Designing a nanobody against a bacterial SCP2 domain

A phenylalanine on a helix is the landmark of this binding site, an aromatic ring with leucine and methionine for company. It belongs to our target, a bacterial SCP2 domain-containing protein, and the binder is a 126-residue nanobody.

Target sequence: MYENAKQVFEEKIATKIKTDPSKAKAIGALVVFHITGAQQGDWTLDCSKEPAILAEGGTEGAKVEVTMSEEDFVKLANGGLNPQMAFLGGKLKVKGDMGLAIKLGQILT

Starting nanobody: QVQLQESGGGLVQAGGSLRLSCAASGSSGSFYVMGWYRQAPGKEREFVAGIFIGGLILYADSVKGRFTISRDNAKNTVYLQMNSLKPEDTAVYYCAVIPAGRLRSRASTVDDLLYWGQGTQVTVSS

The predicted pose of the binder on its target:
């Protein structure tokens, strides 16, 4: 089980884009994550590259920006929160292309 | 422009049942999700149940096992069968939908994508 957002990005997501690059390729765009809470931080997933590049820190011009609290983000990665439920309940906020955001869910889970 | 009309609310004793319905009009396309939210006095609006394009059904934990969402595809109508009602279920229930075409728009939150009905009062007496 992941304990914080950094672990989710550096272990789960980094592994997913390396071992199953088709999900990132389907997105094909720049994504920024805004993680809120006590250890808030931004993360960039650049799916416009092949292989996709994951980096700590935000960037300009993302086609999709996702905002979640760290607690909810970790729950989502650990299977304790359904992404569609998080979206419908307002725990997962999306700015930008909603179609790409739906595809992004396949990387996060 | 989507128009939503809820019906089926009312006053019921605890342990009783109600069936809500919501007819959607003004859209020629499919809906990514059709569902229900509720708002009790002094509380924030909360998700209750939803049925997604492709058939996925989700329930809030507080209603799981007691409420059943269903859909009549021919009528663009969504239903919420509410059984074993508790006083805590007292709220205004809102039908809410996201047309599939709306997924191509820019959004910040789910509220930017949802169309809302006017709401129907459900009151559960002890």
């Amino acid at each position: 089980m992941y304990e914080n957002a950094k672990q989710v990005f550096e272990e789960k997501i980094a592994t997913k884009i390396k071992t199953d690059p088709s999900k990132a390729k389907a997105i094909g765009a720049l994504v920024v994550f805004h993680i809120t809470g006590a250890q808030q931080g931004d993360w960039t997933l650049d799916c416009s590259k092949e292989p996709a590049i994951l980096a700590e820190g935000g960037t300009e011009g993302a086609k999709v920006e996702v905002t979640m609290s760290e607690e909810d983000f970790v729950k989502l990665a650990n299977g304790g929160l359904n992404p569609q439920m998080a979206f419908l309940g307002g725990k997962l906020k999306v700015k930008g292309d909603m179609g790409l955001a739906i595809k992004l869910g396949q990387i996060l889970t | 422009q989507v128009q939503l009309q809820e019906s089926g609310g009312g006053l019921v004793q605890a342990g009783g049942s109600l069936r809500l319905s919501c007819a959607a009009s003004g859209s020629s396309g499919s809906f990514y999700v059709m569902g229900w939210y509720r708002q009790a006095p002094g509380k924030e609006r909360e998700f209750v149940a939803g049925i997604f394009i492709g058939g996925l059904i989700l329930y809030a934990d507080s209603v799981k096992g007691r409420f059943t969402i269903s859909r009549d595809n021919a009528k663009n109508t969504v239903y919420l069968q509410m059984n074993s009602l508790k006083p805590e279920d007292t709220a205004v229930y809102y039908c809410a939908v996201i047309p599939a075409g709306r997924l191509r728009s820019r959004a910040s939150t789910v509220d930017d994508l949802l169309y809302w009905g006017q709401g129907t009062q459900v009151t559960v007496s002890s």

Residues are numbered sequentially along each chain, not by an antibody scheme. All structures and binding effects here are computed predictions, not measurements.

The phenylalanine is the target's F87, which shares its helix with Q84, M85 and L88. A strand carrying K93, V94 and K95 leads through G96 into another helix, with M98, G99 and I102. In the starting model, the nanobody's framework and CDR2 cover the first helix, CDR1 touches I102, and the long CDR3 loop reaches F87, the strand and the second helix. Each trial makes replacements in the best design so far, called the parent sequence, and is compared with it.

Trial 1. The predicted summary for A100L and V110N, both in CDR3, is an improvement. Binder position 100 has no steady target contact as either alanine or leucine. V110 rests against the target's F87 and L88, whereas N110 keeps F87, touches K93 and hydrogen bonds to the backbone of F87, L92 and V94. An asparagine amide suits exposed backbone groups, which valine cannot hydrogen bond to with its side chain. That makes N110 the likelier source of the gain, although the pair is never separated. Both replacements enter the parent sequence.

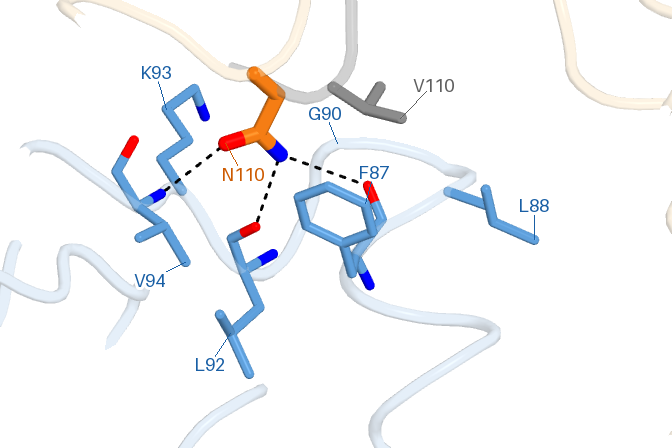
V110N near the target's F87, L92 and V94, with the old side chain in gray, the new one in orange and target residues in blue. In every panel, a dashed line is a polar contact in that particular model; the text goes by what most predictions agree on, which may be fewer bonds.

Trial 2. With A107R in CDR3, the binder likely ranks alongside the parent sequence. A107 makes a backbone-to-backbone hydrogen bond with the target's G96, which R107 only grazes. Its neighbors adjust: the binder's S108 takes up a backbone bond to G96, S105 makes one to M98 and T109 meets K95, while I98 loses F87 and R106 loses its packing on G96. The loop seems to trade contacts evenly, and the parent sequence stays.

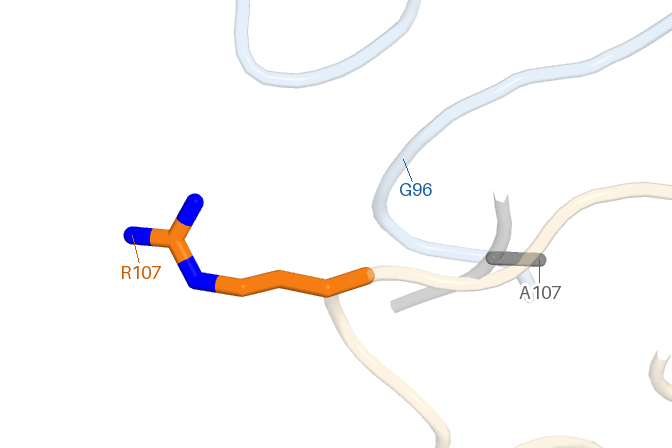
A107R beside the target's G96.

Trial 3. What Y32M in CDR1 and R106Y in CDR3 produce is essentially unaltered predicted binding. Methionine gives up the contact that Y32 has with the target's I102. Y106 lies against G96 as the arginine does, but drops the hydrogen bond to the K63 backbone. Elsewhere, the binder's S105 and A107 pick up the target's M98, while I98 loses F87 and N110 loses K93. The changes may cancel or may each matter little, and neither replacement is kept.

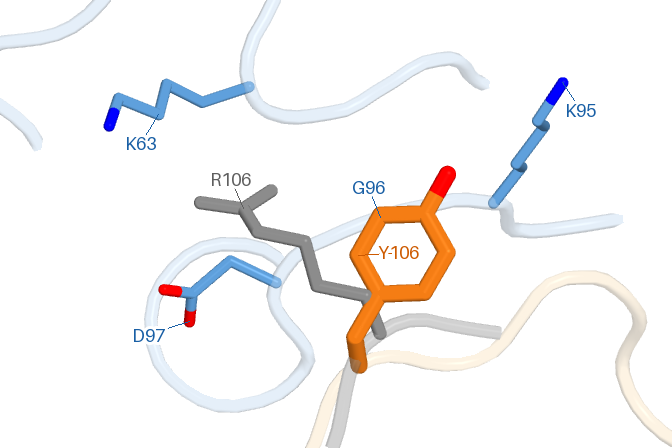
R106Y with the target's K63, K95, G96 and D97.

Trial 4. D112E in CDR3 comes out as a neutral change in the prediction. Neither acid holds a steady contact with the target, and the replacement keeps the charge while adding a single carbon. The binder's N110 stops touching the target's K93, at no apparent cost. The parent sequence keeps D112.

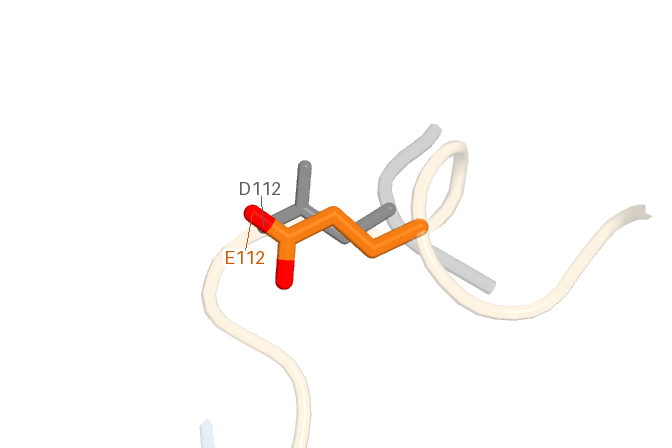
D112E, with no target residue close enough to be drawn.

Trial 5. With S105R, also in CDR3, predicted binding is about level with the parent sequence. The serine only brushes the target's G96, D97 and M98, and the arginine only brushes G96 and M98. A positive charge might seem a natural partner for D97, but no salt bridge appears. The binder's N110 again loses K93, and S105 stays.

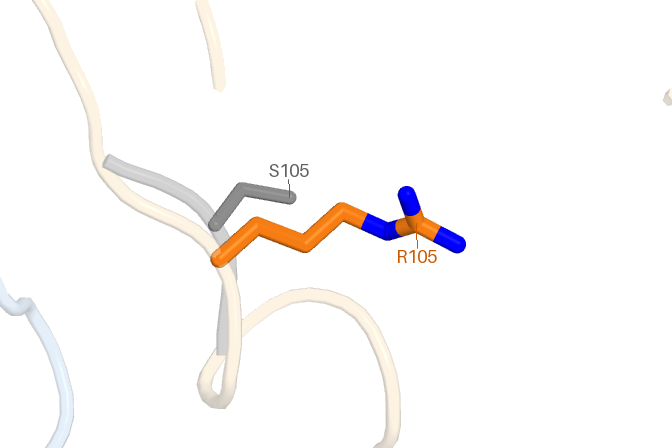
S105R, with no target residue near enough to show.

Trial 6. L56G in CDR2 and L103R in CDR3 together produce far weaker predicted binding. Glycine has no side chain to continue L56's packing against the target's Q84. L103 sits against M98 and makes a backbone bond to G99, while R103 does neither and lands near the like charge of the target's K63. The binder's R106 also loses G96, and new contacts from its Y32 and I98 around M98 fail to compensate. Lost packing and repulsion are both plausible causes, so neither replacement can be singled out. Both are dropped.

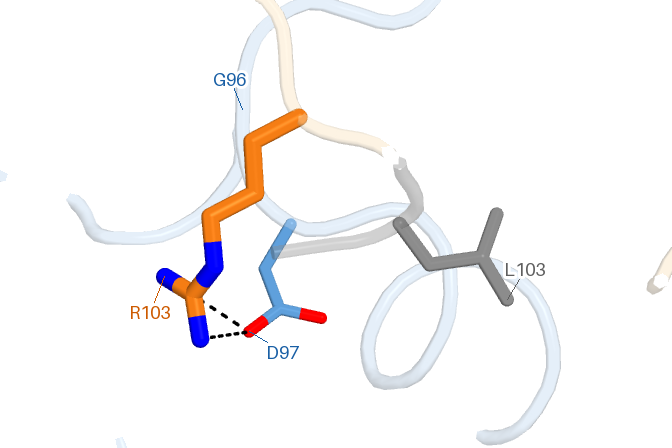
L103R near the target's G96 and D97, with the old binder laid onto the new pose.

Trial 7. The predicted summary for L58V in CDR2, with I98Y and L113S in CDR3, is a setback. The shorter V58 keeps the target's M85 but exchanges Q84 for L88. Y98 retains F87 and adds M98 and a hydrogen bond to the G96 backbone. S113 stays by F87 and bonds to the V94 backbone, but loses the leucine's contact with M98. The pose shifts, breaking the bond from the binder's N110 to F87 and the contacts of R106 and A107 with G96. The new bonds may come at the price of the existing fit, and the parent sequence stands.

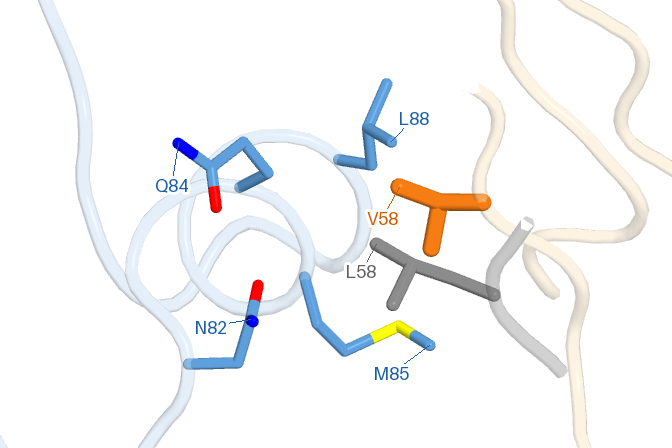
L58V among the target's N82, Q84, M85 and L88.

Trial 8. With Y32T, L58W and L103I, one in each CDR, the binder is predicted to rank far below the parent sequence. These positions normally meet the target at I102, at Q84 and M85, and at M98 and G99, respectively. The variant cannot be placed reliably on the target, so there are no new contacts to interpret. Tryptophan might crowd the helix, or the branched threonine and isoleucine might disturb their loops. None is carried forward.

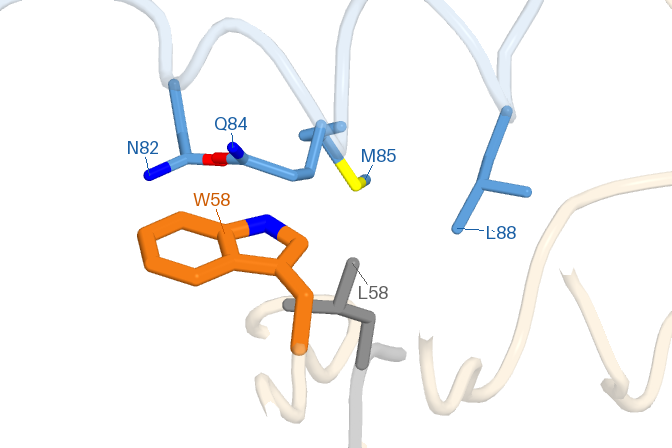
L58W with the target's N82, Q84, M85 and L88.

Trial 9. What Y32R produces is weaker predicted binding. The CDR1 tyrosine leans on the target's I102, while arginine finds no lasting partner, and the binder's I98 comes off F87. Both contacts also disappear in the neutral trial 3, so their loss is not a full explanation. A charge may be less welcome than methionine beside this nonpolar patch, or R106Y may have masked a cost there. Y32 stays.

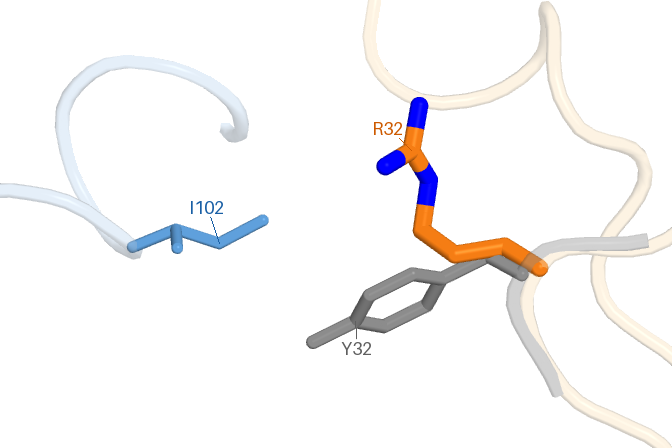
Y32R beside the target's I102.

Trial 10. F52Y in CDR2 and L113E in CDR3 add up to a large predicted setback. In the parent sequence, F52 covers the target's Q84 and L88, and L113 nestles against F87 and M98. The model finds no dependable binding arrangement for the variant. Burying a carboxylate among nonpolar side chains is usually costly, which makes E113 a suspect, but the added hydroxyl at 52 could also interfere. Both are discarded.

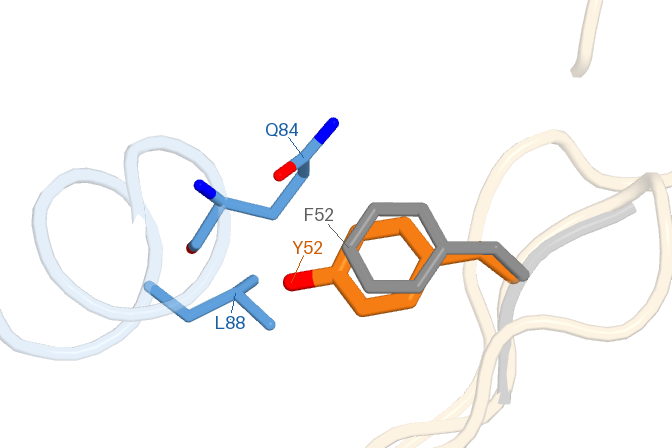
F52Y near the target's Q84 and L88, with the variant laid onto the earlier design's pose.

Trial 11. With L58E alone, the binder likely ranks below the parent sequence. Glutamate keeps the leucine's contact with the target's M85 and adds a hydrogen bond to N82, but lets go of Q84. An exposed hydrogen bond competes with water, and this one probably does not repay the lost nonpolar packing. L58 is retained.

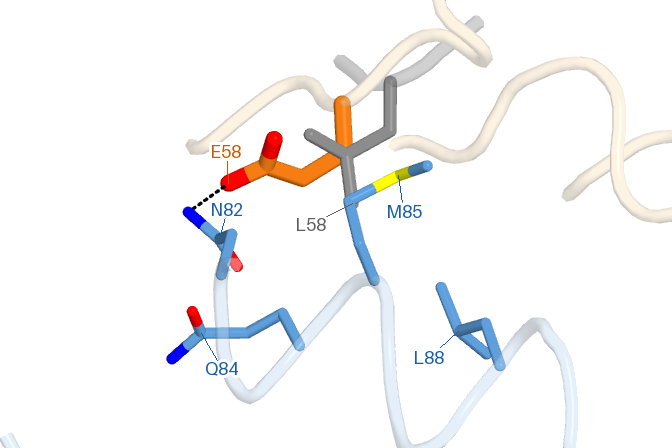
L58E against the target's N82, Q84, M85 and L88.

Trial 12. L58N produces much weaker predicted binding. Like glutamate, asparagine bonds to the target's N82, keeps M85 and loses Q84. Since it is uncharged, the trouble at this position looks more like polarity or fit than charge alone. The contacts do not explain why it fares worse than glutamate. The parent sequence is unchanged.

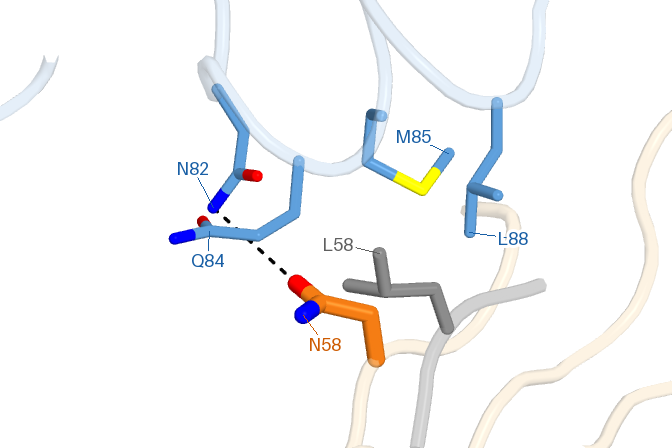
L58N against the target's N82, Q84, M85 and L88.

Trial 13. For L113Y in CDR3, the predicted result is an improvement. Tyrosine preserves the leucine's packing on the target's F87 and M98, extends it to V94 and hydrogen bonds to the G96 backbone. The ring seems to fill the nonpolar space while its hydroxyl reaches a polar edge, a combination that the serine and glutamate tried here cannot offer. This replacement is made alone, so it earns the credit, and it joins the parent sequence.

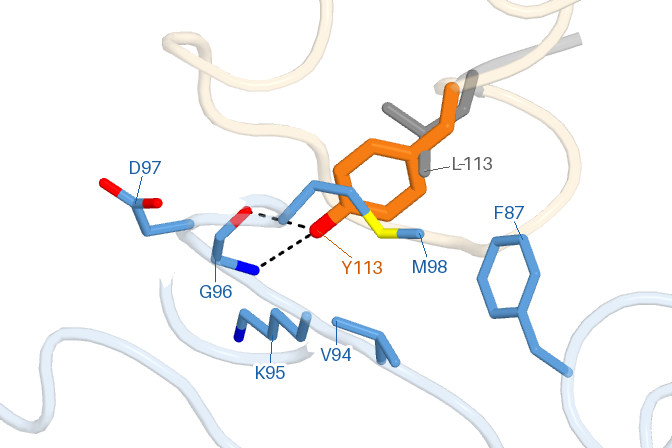
L113Y among the target's F87, V94, G96 and M98.

Trial 14. With A107I, the binder is expected to bind less well than the new parent sequence. The backbone hydrogen bond from this CDR3 position to the target's G96 is present before and after, so the contacts do not account for the decline. Isoleucine branches next to the backbone and may strain the loop. A107 stays.

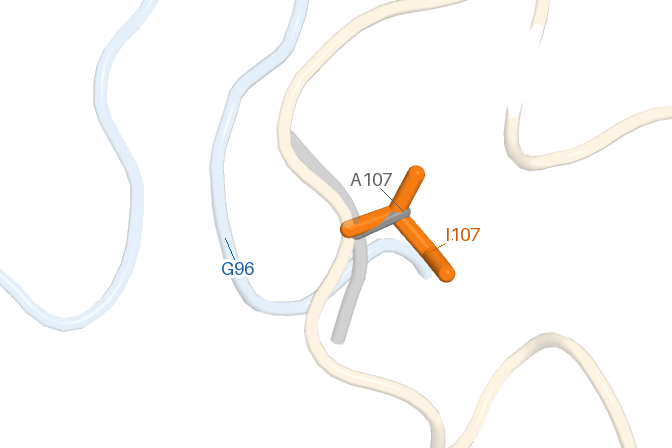
A107I beside the target's G96.

Trial 15. What A107R produces, now alongside Y113, is practically unaltered predicted binding. This time the backbone bond to the target's G96 survives, and the arginine side chain adds no contact. Its tolerance suggests that size alone is not isoleucine's problem. The parent sequence keeps its alanine.

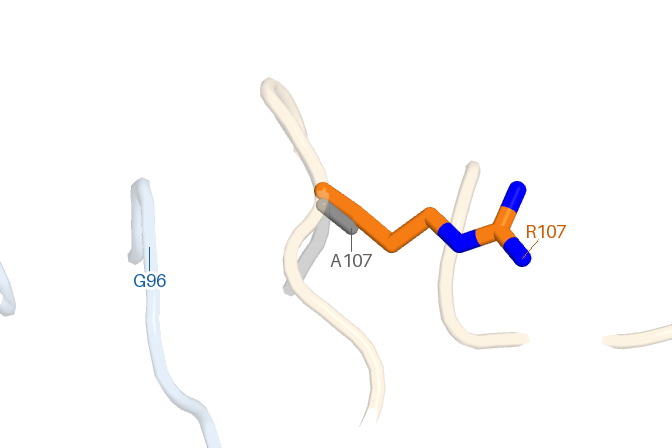
A107R next to the target's G96.

Trial 16. The predicted summary for G101S, T109S and L114F, all in CDR3, is an improvement. Binder position 101 has no steady contact either way, and 109 just skims the target's V94 as threonine or serine. L114 has no steady contact either, but F114 reaches the target's F87. Packing between the aromatic rings is the most visible explanation, though the serines could help by reshaping the loop. All three replacements are kept.

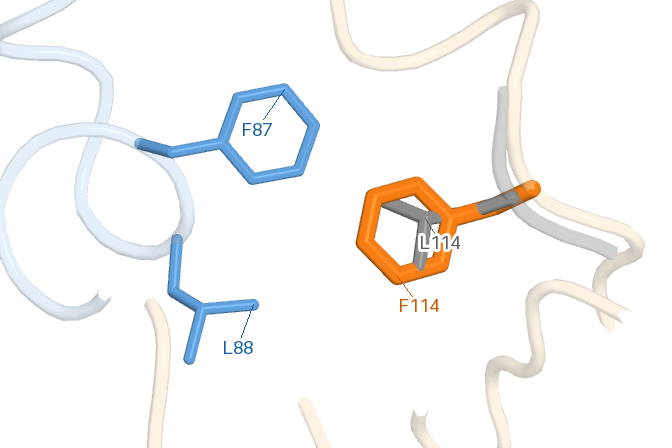
L114F near the target's F87 and L88.

The best design overall comes from trial 16 and carries A100L, G101S, T109S, V110N, L113Y and L114F. It is predicted to bind far better than the starting nanobody, with a confidently modelled interface.

Final nanobody: QVQLQESGGGLVQAGGSLRLSCAASGSSGSFYVMGWYRQAPGKEREFVAGIFIGGLILYADSVKGRFTISRDNAKNTVYLQMNSLKPEDTAVYYCAVIPLSRLRSRASSNDDYFYWGQGTQVTVSS

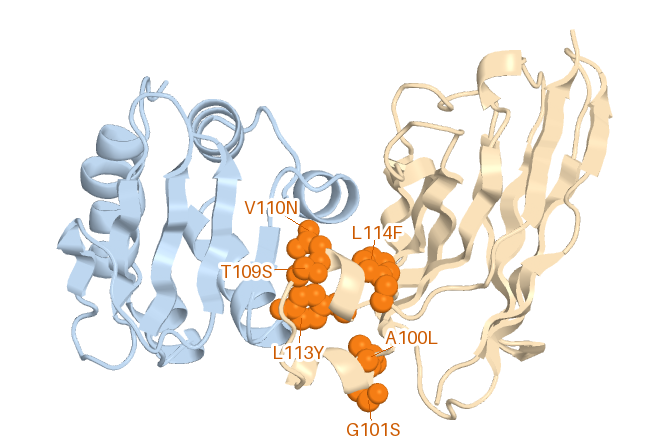
The whole final complex, with the target in pale blue, the binder in pale orange and side chains that differ from the start as orange spheres.

For this target, the predictions favor surrounding F87 with nonpolar side chains while satisfying the backbone nearby. The binder's I98, N110, Y113 and F114 all touch that ring. Tyrosine at 113 has the clearest support, combining packing with a bond to the target's G96. A small amide at 110 and an aromatic ring at 114 also look favorable, though each arrives with other replacements.

Along the target's Q84, M85 and L88, the favored design keeps the binder's aromatic Y37, F47 and F52 and its leucines at 56 and 58. Around the target's M98 and I102 it keeps L103 and Y32, while A107 holds G96 through its backbone.

The predictions argue against glutamate or asparagine at binder position 58, arginine at 32 and isoleucine at 107. Charges at 103 and 113 are suspect too, although they are only tested in combinations, and the replacements tried at 105 and 112 bring no predicted benefit. Here a new hydrogen bond seems most useful when the packing around it is preserved.